Client: The target is an Activator of Hsp90 ATPase homologue 1/2-like C-terminal domain-containing protein from Phnomibacter: MFPKALEIVKALSEDFQIHISTHVLADIETVWQCFTQPEHVTQWNQASDDWHTPHAEADLRVGGSFTHRMEAKDGSMGFDFIGTFDVVEPFTRLAYHMEDGRKVNVTFTETDTGTQVHEAFDPEYENSFELQYAGWGAILESFRQYTEGQHE

The starting design is a 64-residue minibinder: MNLEALSTEELEFIYNALSEMRGSELDLPYEDLSEGEQELHDRFQSSPQGRVRREVKAILERRQ

The two are predicted to dock like this:
């Protein structure tokens, strides 16, 4: 349709990251364990009640991989979310890249009342940045709620 | 890049594509956005995508 205009738009699709964060009313060790351990991931890793993560595996080391099996509860669809860890600094930082090379960086910081969790991720270009912000943000909110319920 | 050299139709394509890339809900008044949506808005506005989107809009308005 407009090949030159499309090339311009595609050339601009680099080095942008979407940022989300949450504050979890739990100590940093609890937050790290809930974020990284597969038995916890299966409990929180969904953006809405229509989805769940029935299976998760992780080799939590630099160069190790993880897989989160995510499925619609009605059985209509599912996919594997797969990544490879680039940085594993316990209680501080986790970074990985997805199969398509998109990078994610997660930081954990102690606060007076709990733990600040911040994620910065490379967007994909099939969906708007706003939609990705909302989806990844909803998963992070699910994580917060789950983690705060682990013990009072 | 010389955006002035592009046709009006090409500029409209770019403007629409960058608006869809960002998300149209961020066209709401800034004060109506959540803090996180305000951050996304601000990061987009300072990005090359946001700068080009604004430049294209300015050119289109001048051509009206």
């Amino acid at each position: 349709m407009f090949p030159k205009a499309l090339e311009i738009v595609k050339a601009l699709s680099e080095d942008f990251q979407i940022h989300i964060s949450t504050h979890v009313l739990a100590d940093i060790e609890t937050v790290w364990q809930c974020f990284t351990q597969p038995e916890h991931v299966t409990q929180w890793n969904q953006a809405s009640d229509d989805w769940h993560t029935p299976h998760a595996e992780a080799d939590l080391r630099v160069g190790g991989s993880f897989t989160h099996r995510m499925e619609a509860k009605d059985g209509s669809m599912g996919f594997d979310f797969i990544g490879t860890f680039d940085v594993v600094e316990p209680f501080t930082r986790l970074a990985y890249h997805m199969e398509d090379g998109r990078k994610v960086n997660v930081t954990f910081t102690e606060t007076d009342t709990g733990t600040q969790v911040h994620e910065a991720f490379d967007p994909e270009y099939e969906n708007s940045f706003e939609l990705q912000y909302a989806g990844w943000g909803a998963i992070l909110e699910s994580f917060r709620q789950y983690t705060e319920g682990q013990h009072e | 890049m010389n955006l002035e050299a592009l046709s009006t139709e090409e500029l409209e394509f770019i403007y629409n594509a960058l608006s869809e890339m960002r998300g149209s809900e961020l066209d709401l008044p800034y004060e109506d956005l959540s803090e996180g949506e305000q951050e996304l808005h601000d990061r987009f506005q300072s990005s090359p995508q946001g700068r080009v989107r604004r430049e294209v809009k300015a050119i289109l308005e001048r051509r009206q």

Where does it sit?

Consultant: The binder's first helix lies along a greasy target stretch from Phe2 to Leu12, and its end makes backbone hydrogen bonds to target Phe129 and Glu130. Its second helix covers target Phe16, His19, Phe129 and Tyr133, and its third meets target Leu12. All structures and outcomes here are computed, not measured.

Client: The first step mutates the binder with E20D, L40M and S47T. Glu20 grazes target Ser128, Leu40 touches target Phe16, Phe129, Glu130 and Tyr133, and Ser47 meets target Phe16. Does this favour binding or disfavour it?

Consultant: It strongly disfavours predicted binding, so the starting design remains the parent, meaning the best so far. The variant cannot be placed reliably, and no single mutation can be blamed.

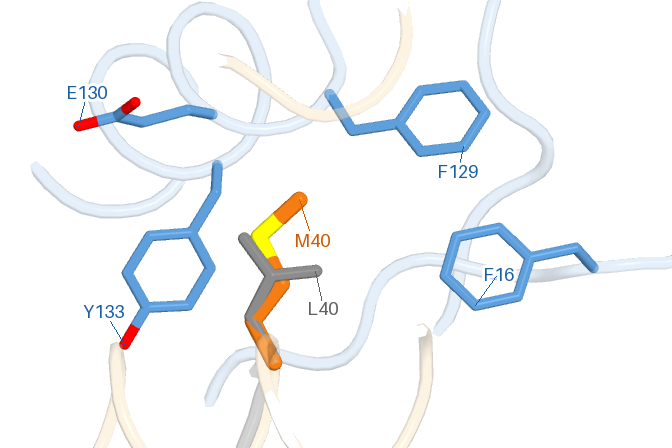
L40M beside target Phe16, Phe129, Glu130 and Tyr133, with the old side chain gray, the new one orange and target residues blue. Dashes in these pictures mark polar contacts in a single prediction; the text counts only contacts that most of the models share.

Client: Binder Arg22, in the first helix, makes a backbone hydrogen bond to target Glu130. Does binding survive R22P intact?

Consultant: No, it is predicted to weaken greatly, with no dependable binding position. Proline lacks a backbone amide hydrogen and strains helices, so it probably disrupts this pairing.

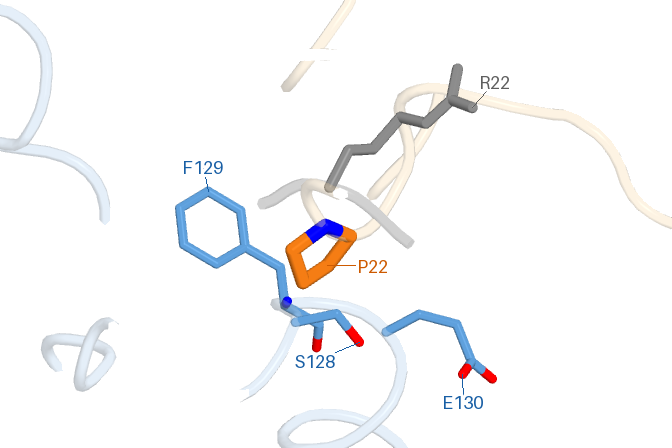
R22P laid onto the parent's pose, near target Ser128, Phe129 and Glu130.

Client: Next come F13L, S34G and F44I. Binder Phe13 rests on target Phe2, Ala5 and Leu6, Ser34 brushes target Tyr133, and Phe44 meets target Phe16 and Phe129. Does this variant hold on more tightly?

Consultant: Seemingly not; its modelled grip loosens sharply and its placement becomes uncertain. Removing aromatic rings from both helices may leave gaps, though the loop glycine could also contribute.

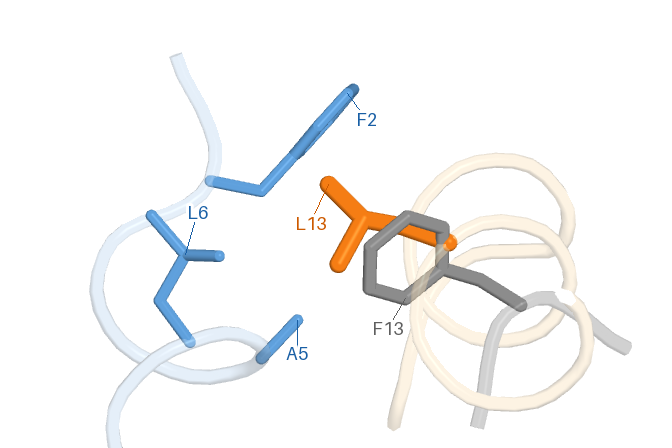
F13L beside target Phe2, Ala5 and Leu6.

Client: What happens with F44E alone, replacing the second-helix ring that touches target Phe16 and Phe129?

Consultant: Predicted binding deteriorates badly. Glu44 keeps target Phe129 but loses Phe16, which binder Gln49 picks up. Burying a negative charge among aromatic rings is probably costly.

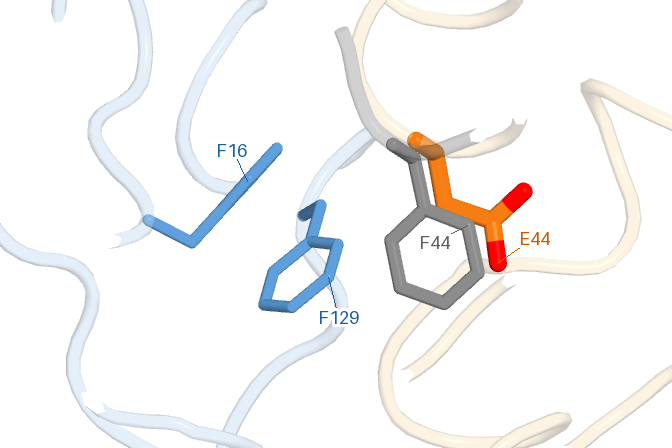
F44E beside target Phe16 and Phe129.

Client: Binder Glu20, in the first helix, only skims target Ser128. Should E20L be considered a gain-of-binding variant?

Consultant: No, the computed loss is large. Leu20 skims the same serine, so the contacts don't explain it.

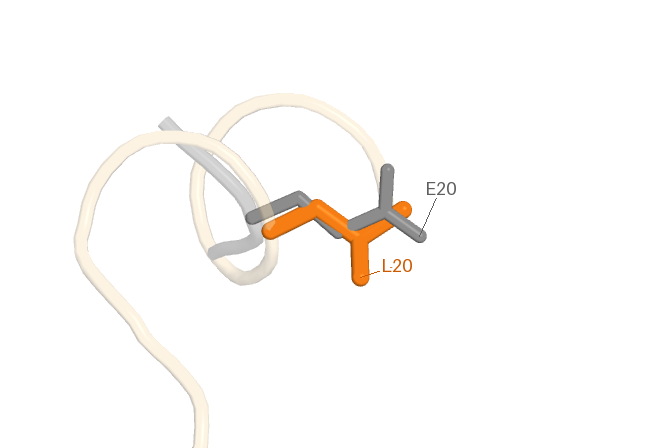
E20L, with no target residue close enough to be drawn.

Client: Now M1L, Q49L and V52P. Binder Met1 touches target Ile8. In the third helix, Gln49 and Val52 touch target Leu12, and Gln49 also hydrogen-bonds to its backbone. Would these raise or lower binding?

Consultant: Lower it, by the prediction. Leu1 and Pro52 keep the old partners, while Leu49 loses the hydrogen bond and spreads over target Leu12, Ser13, Phe16 and Phe129. Binder Met21 gains target Ser13, and binder Leu18 leaves target Leu12. A proline in a helix is a plausible culprit, but it isn't isolated.

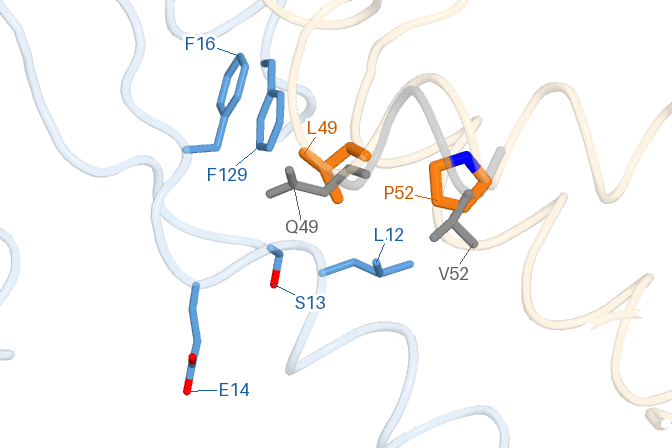
Q49L and V52P near target Leu12, Ser13, Phe16 and Phe129.

Client: Binder Met21, in the first helix, nestles against target Tyr125 and Phe129, pairing backbones with the latter. Does M21S favour binding or disfavour it?

Consultant: It heavily disfavours modelled binding, and no convincing complex emerges. Serine is probably too small and polar to fill the space beside those rings.

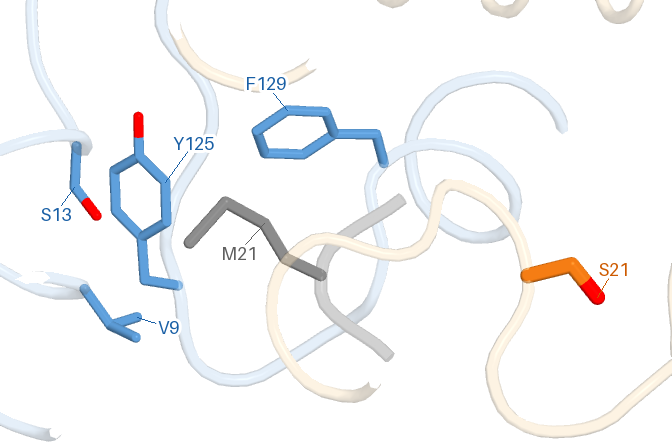
M21S laid onto the parent's pose, near target Val9, Ser13, Tyr125 and Phe129.

Client: Does binding survive Q49L by itself, replacing the glutamine that touches and hydrogen-bonds to target Leu12?

Consultant: Yes, and it is predicted to improve, making this the new parent. Leu49 reaches target Leu12, Ser13, Phe16 and Phe129, although binder Leu18 again leaves Leu12. Covering this largely hydrophobic patch seems worth more than the hydrogen bond. The earlier loss therefore points to M1L, V52P or both.

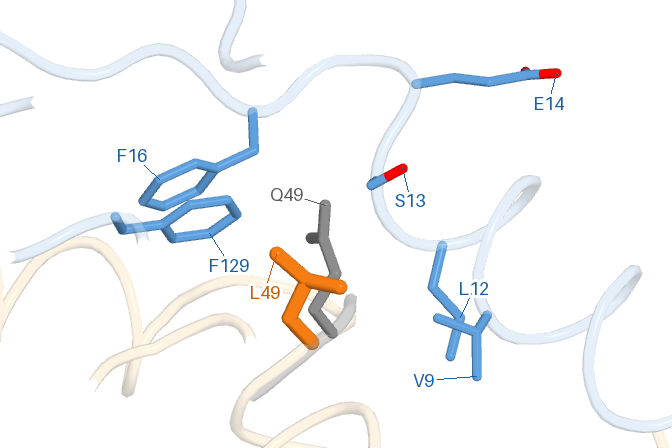
Q49L among target Val9, Leu12, Ser13, Phe16 and Phe129.

Client: The next step combines E10T, E25N and S47G. Binder Glu10 touches target Phe2, loop residue Glu25 sits against the like-charged target Glu130, and Ser47 meets target Phe16. Does it hold on more tightly?

Consultant: Seemingly not; its predicted grip loosens. Asn25 hydrogen-bonds to target Glu130, but Thr10 shifts to target Ala5, Gly47 has no lasting contact, and binder Phe13 loses target Leu6. The lost packing may outweigh any relief from repulsion.

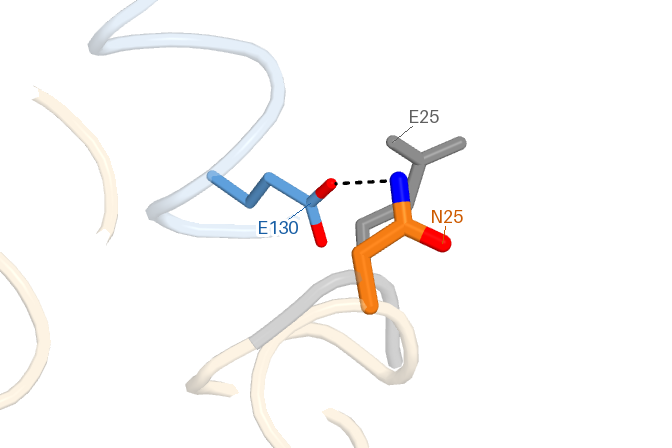
E25N beside target Glu130.

Client: What happens with S24R, E25R and R43Y? Binder Ser24 has no regular partner, Glu25 abuts target Glu130, and second-helix Arg43 touches target Phe16 and His19, hydrogen-bonding to the histidine.

Consultant: Predicted binding improves, and all three join Q49L in the parent. Arg25 forms a salt bridge with target Glu130, Tyr43 rests on target His19, and Arg24 stays unengaged. Binder Glu39 and the Gly36 backbone gain hydrogen bonds to target Tyr133, while binder Leu40 leaves target Phe16. Turning repulsion into attraction is an appealing explanation, though none of the three is tested alone.

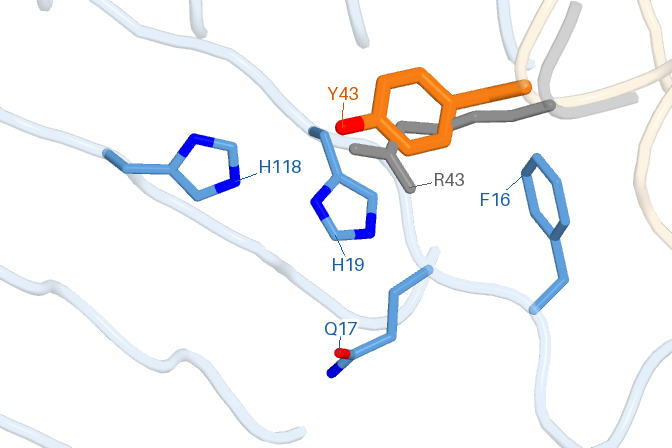
R43Y near target Phe16, Gln17, His19 and His118.

Client: Take L28F, F44W and L49Q. Binder Leu28 has no settled contact, Phe44 now touches only target Phe129, and Leu49 covers target Leu12, Ser13, Phe16 and Phe129. Is this a gain-of-binding variant?

Consultant: No, it loses a great deal of predicted binding. Phe28 stays unengaged and Trp44 adds target Phe16. Gln49 regains its hydrogen bond but gives up target Ser13 and Phe129. Undoing Q49L probably hurts, and tryptophan may be too bulky.

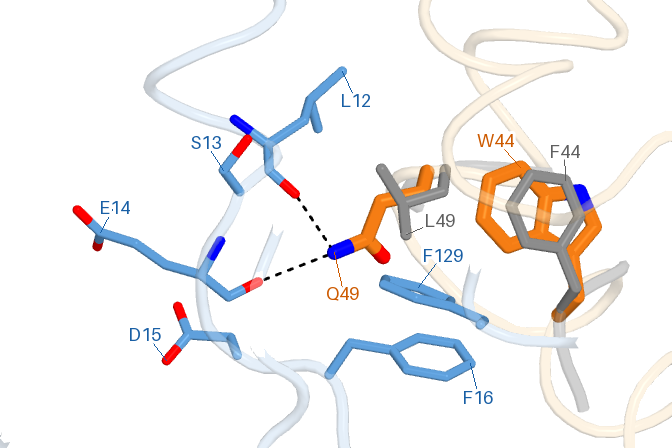
L49Q and F44W near target Leu12, Ser13, Phe16 and Phe129.

Client: And I14L, F44Y and L49I? Binder Ile14, in the first helix, touches target Ala5, Ile8 and Val9, with Phe44 and Leu49 placed as before. Would these raise or lower binding?

Consultant: They are expected to lower it. Binder Tyr44 and Tyr43 gain target Phe16, but Leu14 loses target Val9 and Ile49 loses target Ser13. Binder Leu26 and Leu40 also leave target Glu130 and Phe129, respectively. Side-chain shape seems to matter even when hydrophobicity is largely preserved.

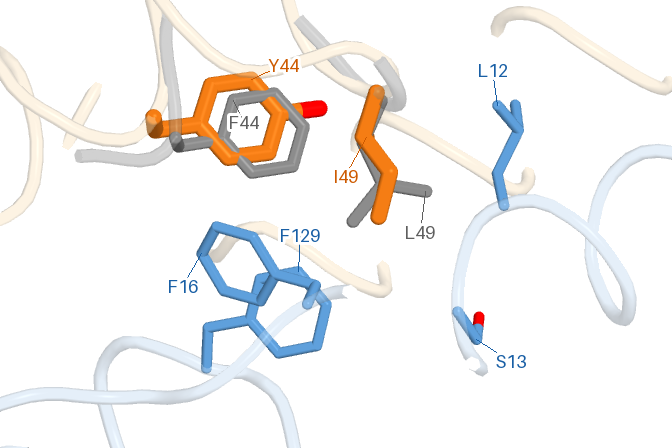
L49I and F44Y near target Leu12, Ser13, Phe16 and Phe129.

Client: E9R, F13R and A17L all fall in the binder's first helix. Glu9 touches target Phe2, Phe13 covers target Phe2, Ala5 and Leu6, and Ala17 meets target Val9. Do they favour binding or disfavour it?

Consultant: They strongly disfavour computed binding. Leu17 adds target Ala5 and Leu6, but Arg9 disengages, Arg13 only grazes the surface, and binder Ile14 loses target Val9. Arginine probably suits this greasy patch poorly, and the larger Leu17 may push the helix away.

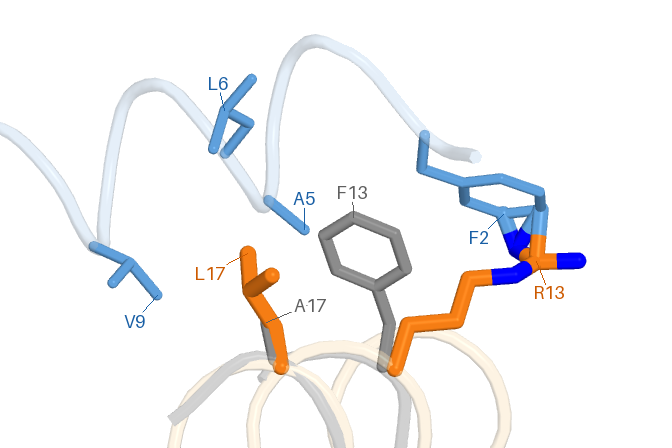
F13R and A17L near target Phe2, Ala5, Leu6 and Val9.

Client: Does binding survive M21F intact, changing the methionine against target Tyr125 and Phe129?

Consultant: No, it weakens greatly in the prediction. Phe21 keeps those partners and the backbone hydrogen bond, even adding target Val9, so contacts alone don't explain it. Since serine also fares badly, the site may need methionine's combination of size and flexibility.

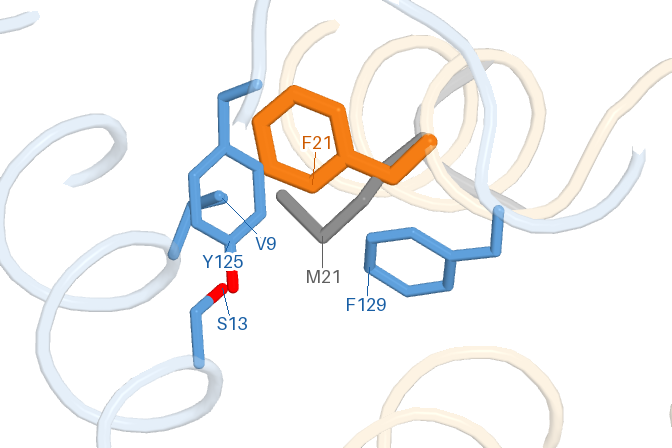
M21F among target Val9, Ser13, Tyr125 and Phe129.

Client: Consider I14K, L40S and F44L. Binder Ile14 lies on target Ala5, Ile8 and Val9, Leu40 on target Phe129, Glu130 and Tyr133, and Phe44 on target Phe129. Does this variant hold on more tightly?

Consultant: Seemingly not; its modelled grip loosens drastically, leaving no trustworthy arrangement. Making hydrophobic anchors charged, polar or smaller probably undermines both helices' contacts.

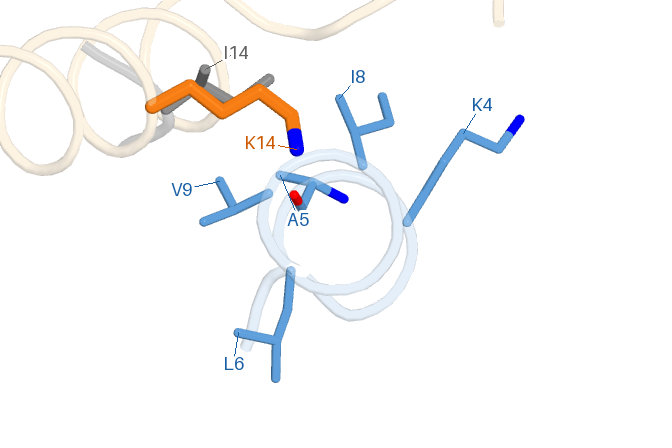
I14K laid onto the parent's pose, near target Ala5, Ile8 and Val9.

Client: What happens with F13L, L26I and L49F? Binder Phe13 covers target Phe2, Ala5 and Leu6, loop residue Leu26 touches target Glu130, and Leu49 occupies the patch around target Leu12 and Phe16.

Consultant: Predicted binding deteriorates severely, with no clear docking position. Both variants containing F13L behave this way, hinting that the ring matters, though neither isolates it. Binder Phe49 might also crowd its site.

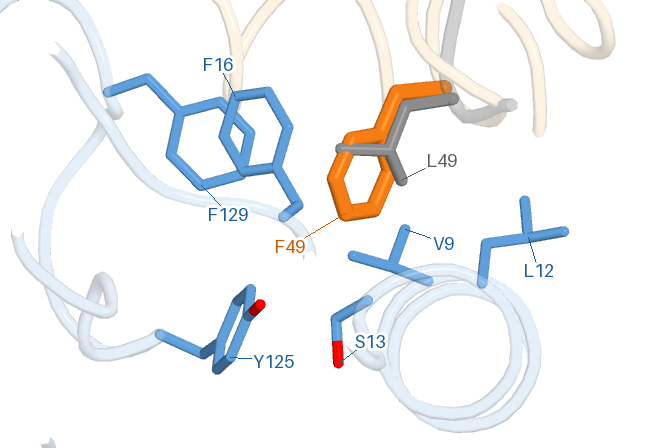
L49F near target Leu12, Ser13, Phe16 and Phe129.

Client: Binder Glu39, in the second helix, hydrogen-bonds to target Tyr133. Should E39D count as a gain-of-binding variant?

Consultant: No, predicted binding is about level, and the parent keeps Glu39. The shorter Asp39 touches target Tyr133 without the hydrogen bond, suggesting that bond contributes little.

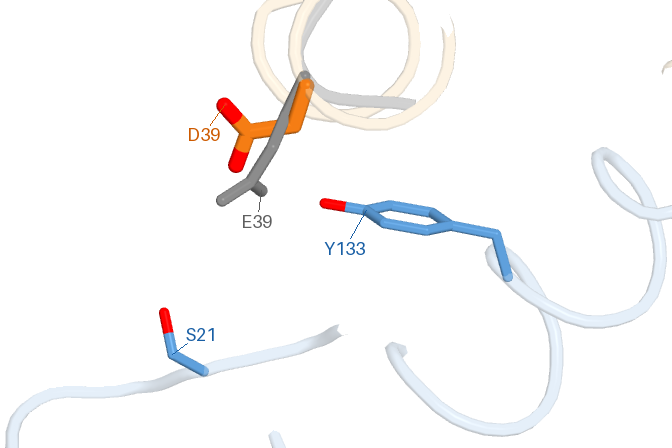
E39D near target Ser21 and Tyr133.

Client: Then L6I, E9S and L40I. Binder Leu6 touches target Lys4, Glu9 meets target Phe2, and Leu40 spans target Phe129, Glu130 and Tyr133. Would these raise or lower binding?

Consultant: They are expected to lower it substantially. Ser9 keeps its partner, but Ile6 merely brushes target Ile8 and Ile40 retains only target Tyr133. Binder Ile14 loses target Ile8, and binder Gly36 loses its hydrogen bond. Isoleucine branches closer to the backbone than leucine and may fit position 40 poorly, though the other mutations could share the blame.

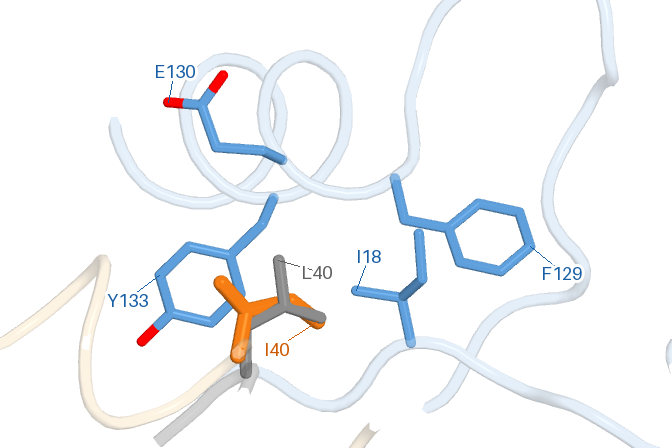
L40I near target Ile18, Phe129, Glu130 and Tyr133.

Client: Which design comes out best overall?

Consultant: The one carrying S24R, E25R, R43Y and Q49L, which has a confidently modelled interface and is predicted to bind better than the start: MNLEALSTEELEFIYNALSEMRGRRLDLPYEDLSEGEQELHDYFQSSPLGRVRREVKAILERRQ

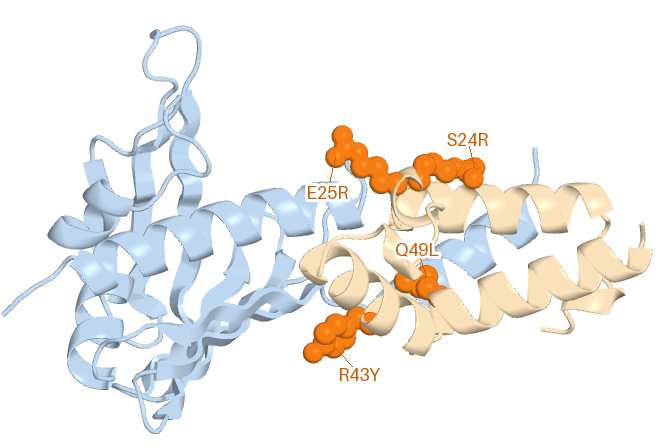
The final complex, with the target pale blue, the binder pale orange and side chains that differ from the start as orange spheres.

Client: So what does this target want from a binder?

Consultant: The predictions favour closely fitted hydrophobic side chains. Binder Phe13, Ile14 and a small Ala17 line the target stretch from Phe2 to Val9, while binder Met21, Leu40, Phe44 and Leu49 surround target Phe129. Single mutations give the clearest support: methionine over serine or phenylalanine at 21, phenylalanine over glutamate at 44, and leucine over glutamine at 49. At the rim, they favour binder Arg25 opposite target Glu130 and Tyr43 against target His19, though only as a package with Arg24. Position 39 accepts either acidic residue.

They argue against proline where binder position 22 pairs with the target's backbone, charges in the greasy patches, and leucine in place of binder Glu20, despite its faint contact. They also counsel caution with bulkier or differently branched anchors, since extra contacts need not mean better predicted binding.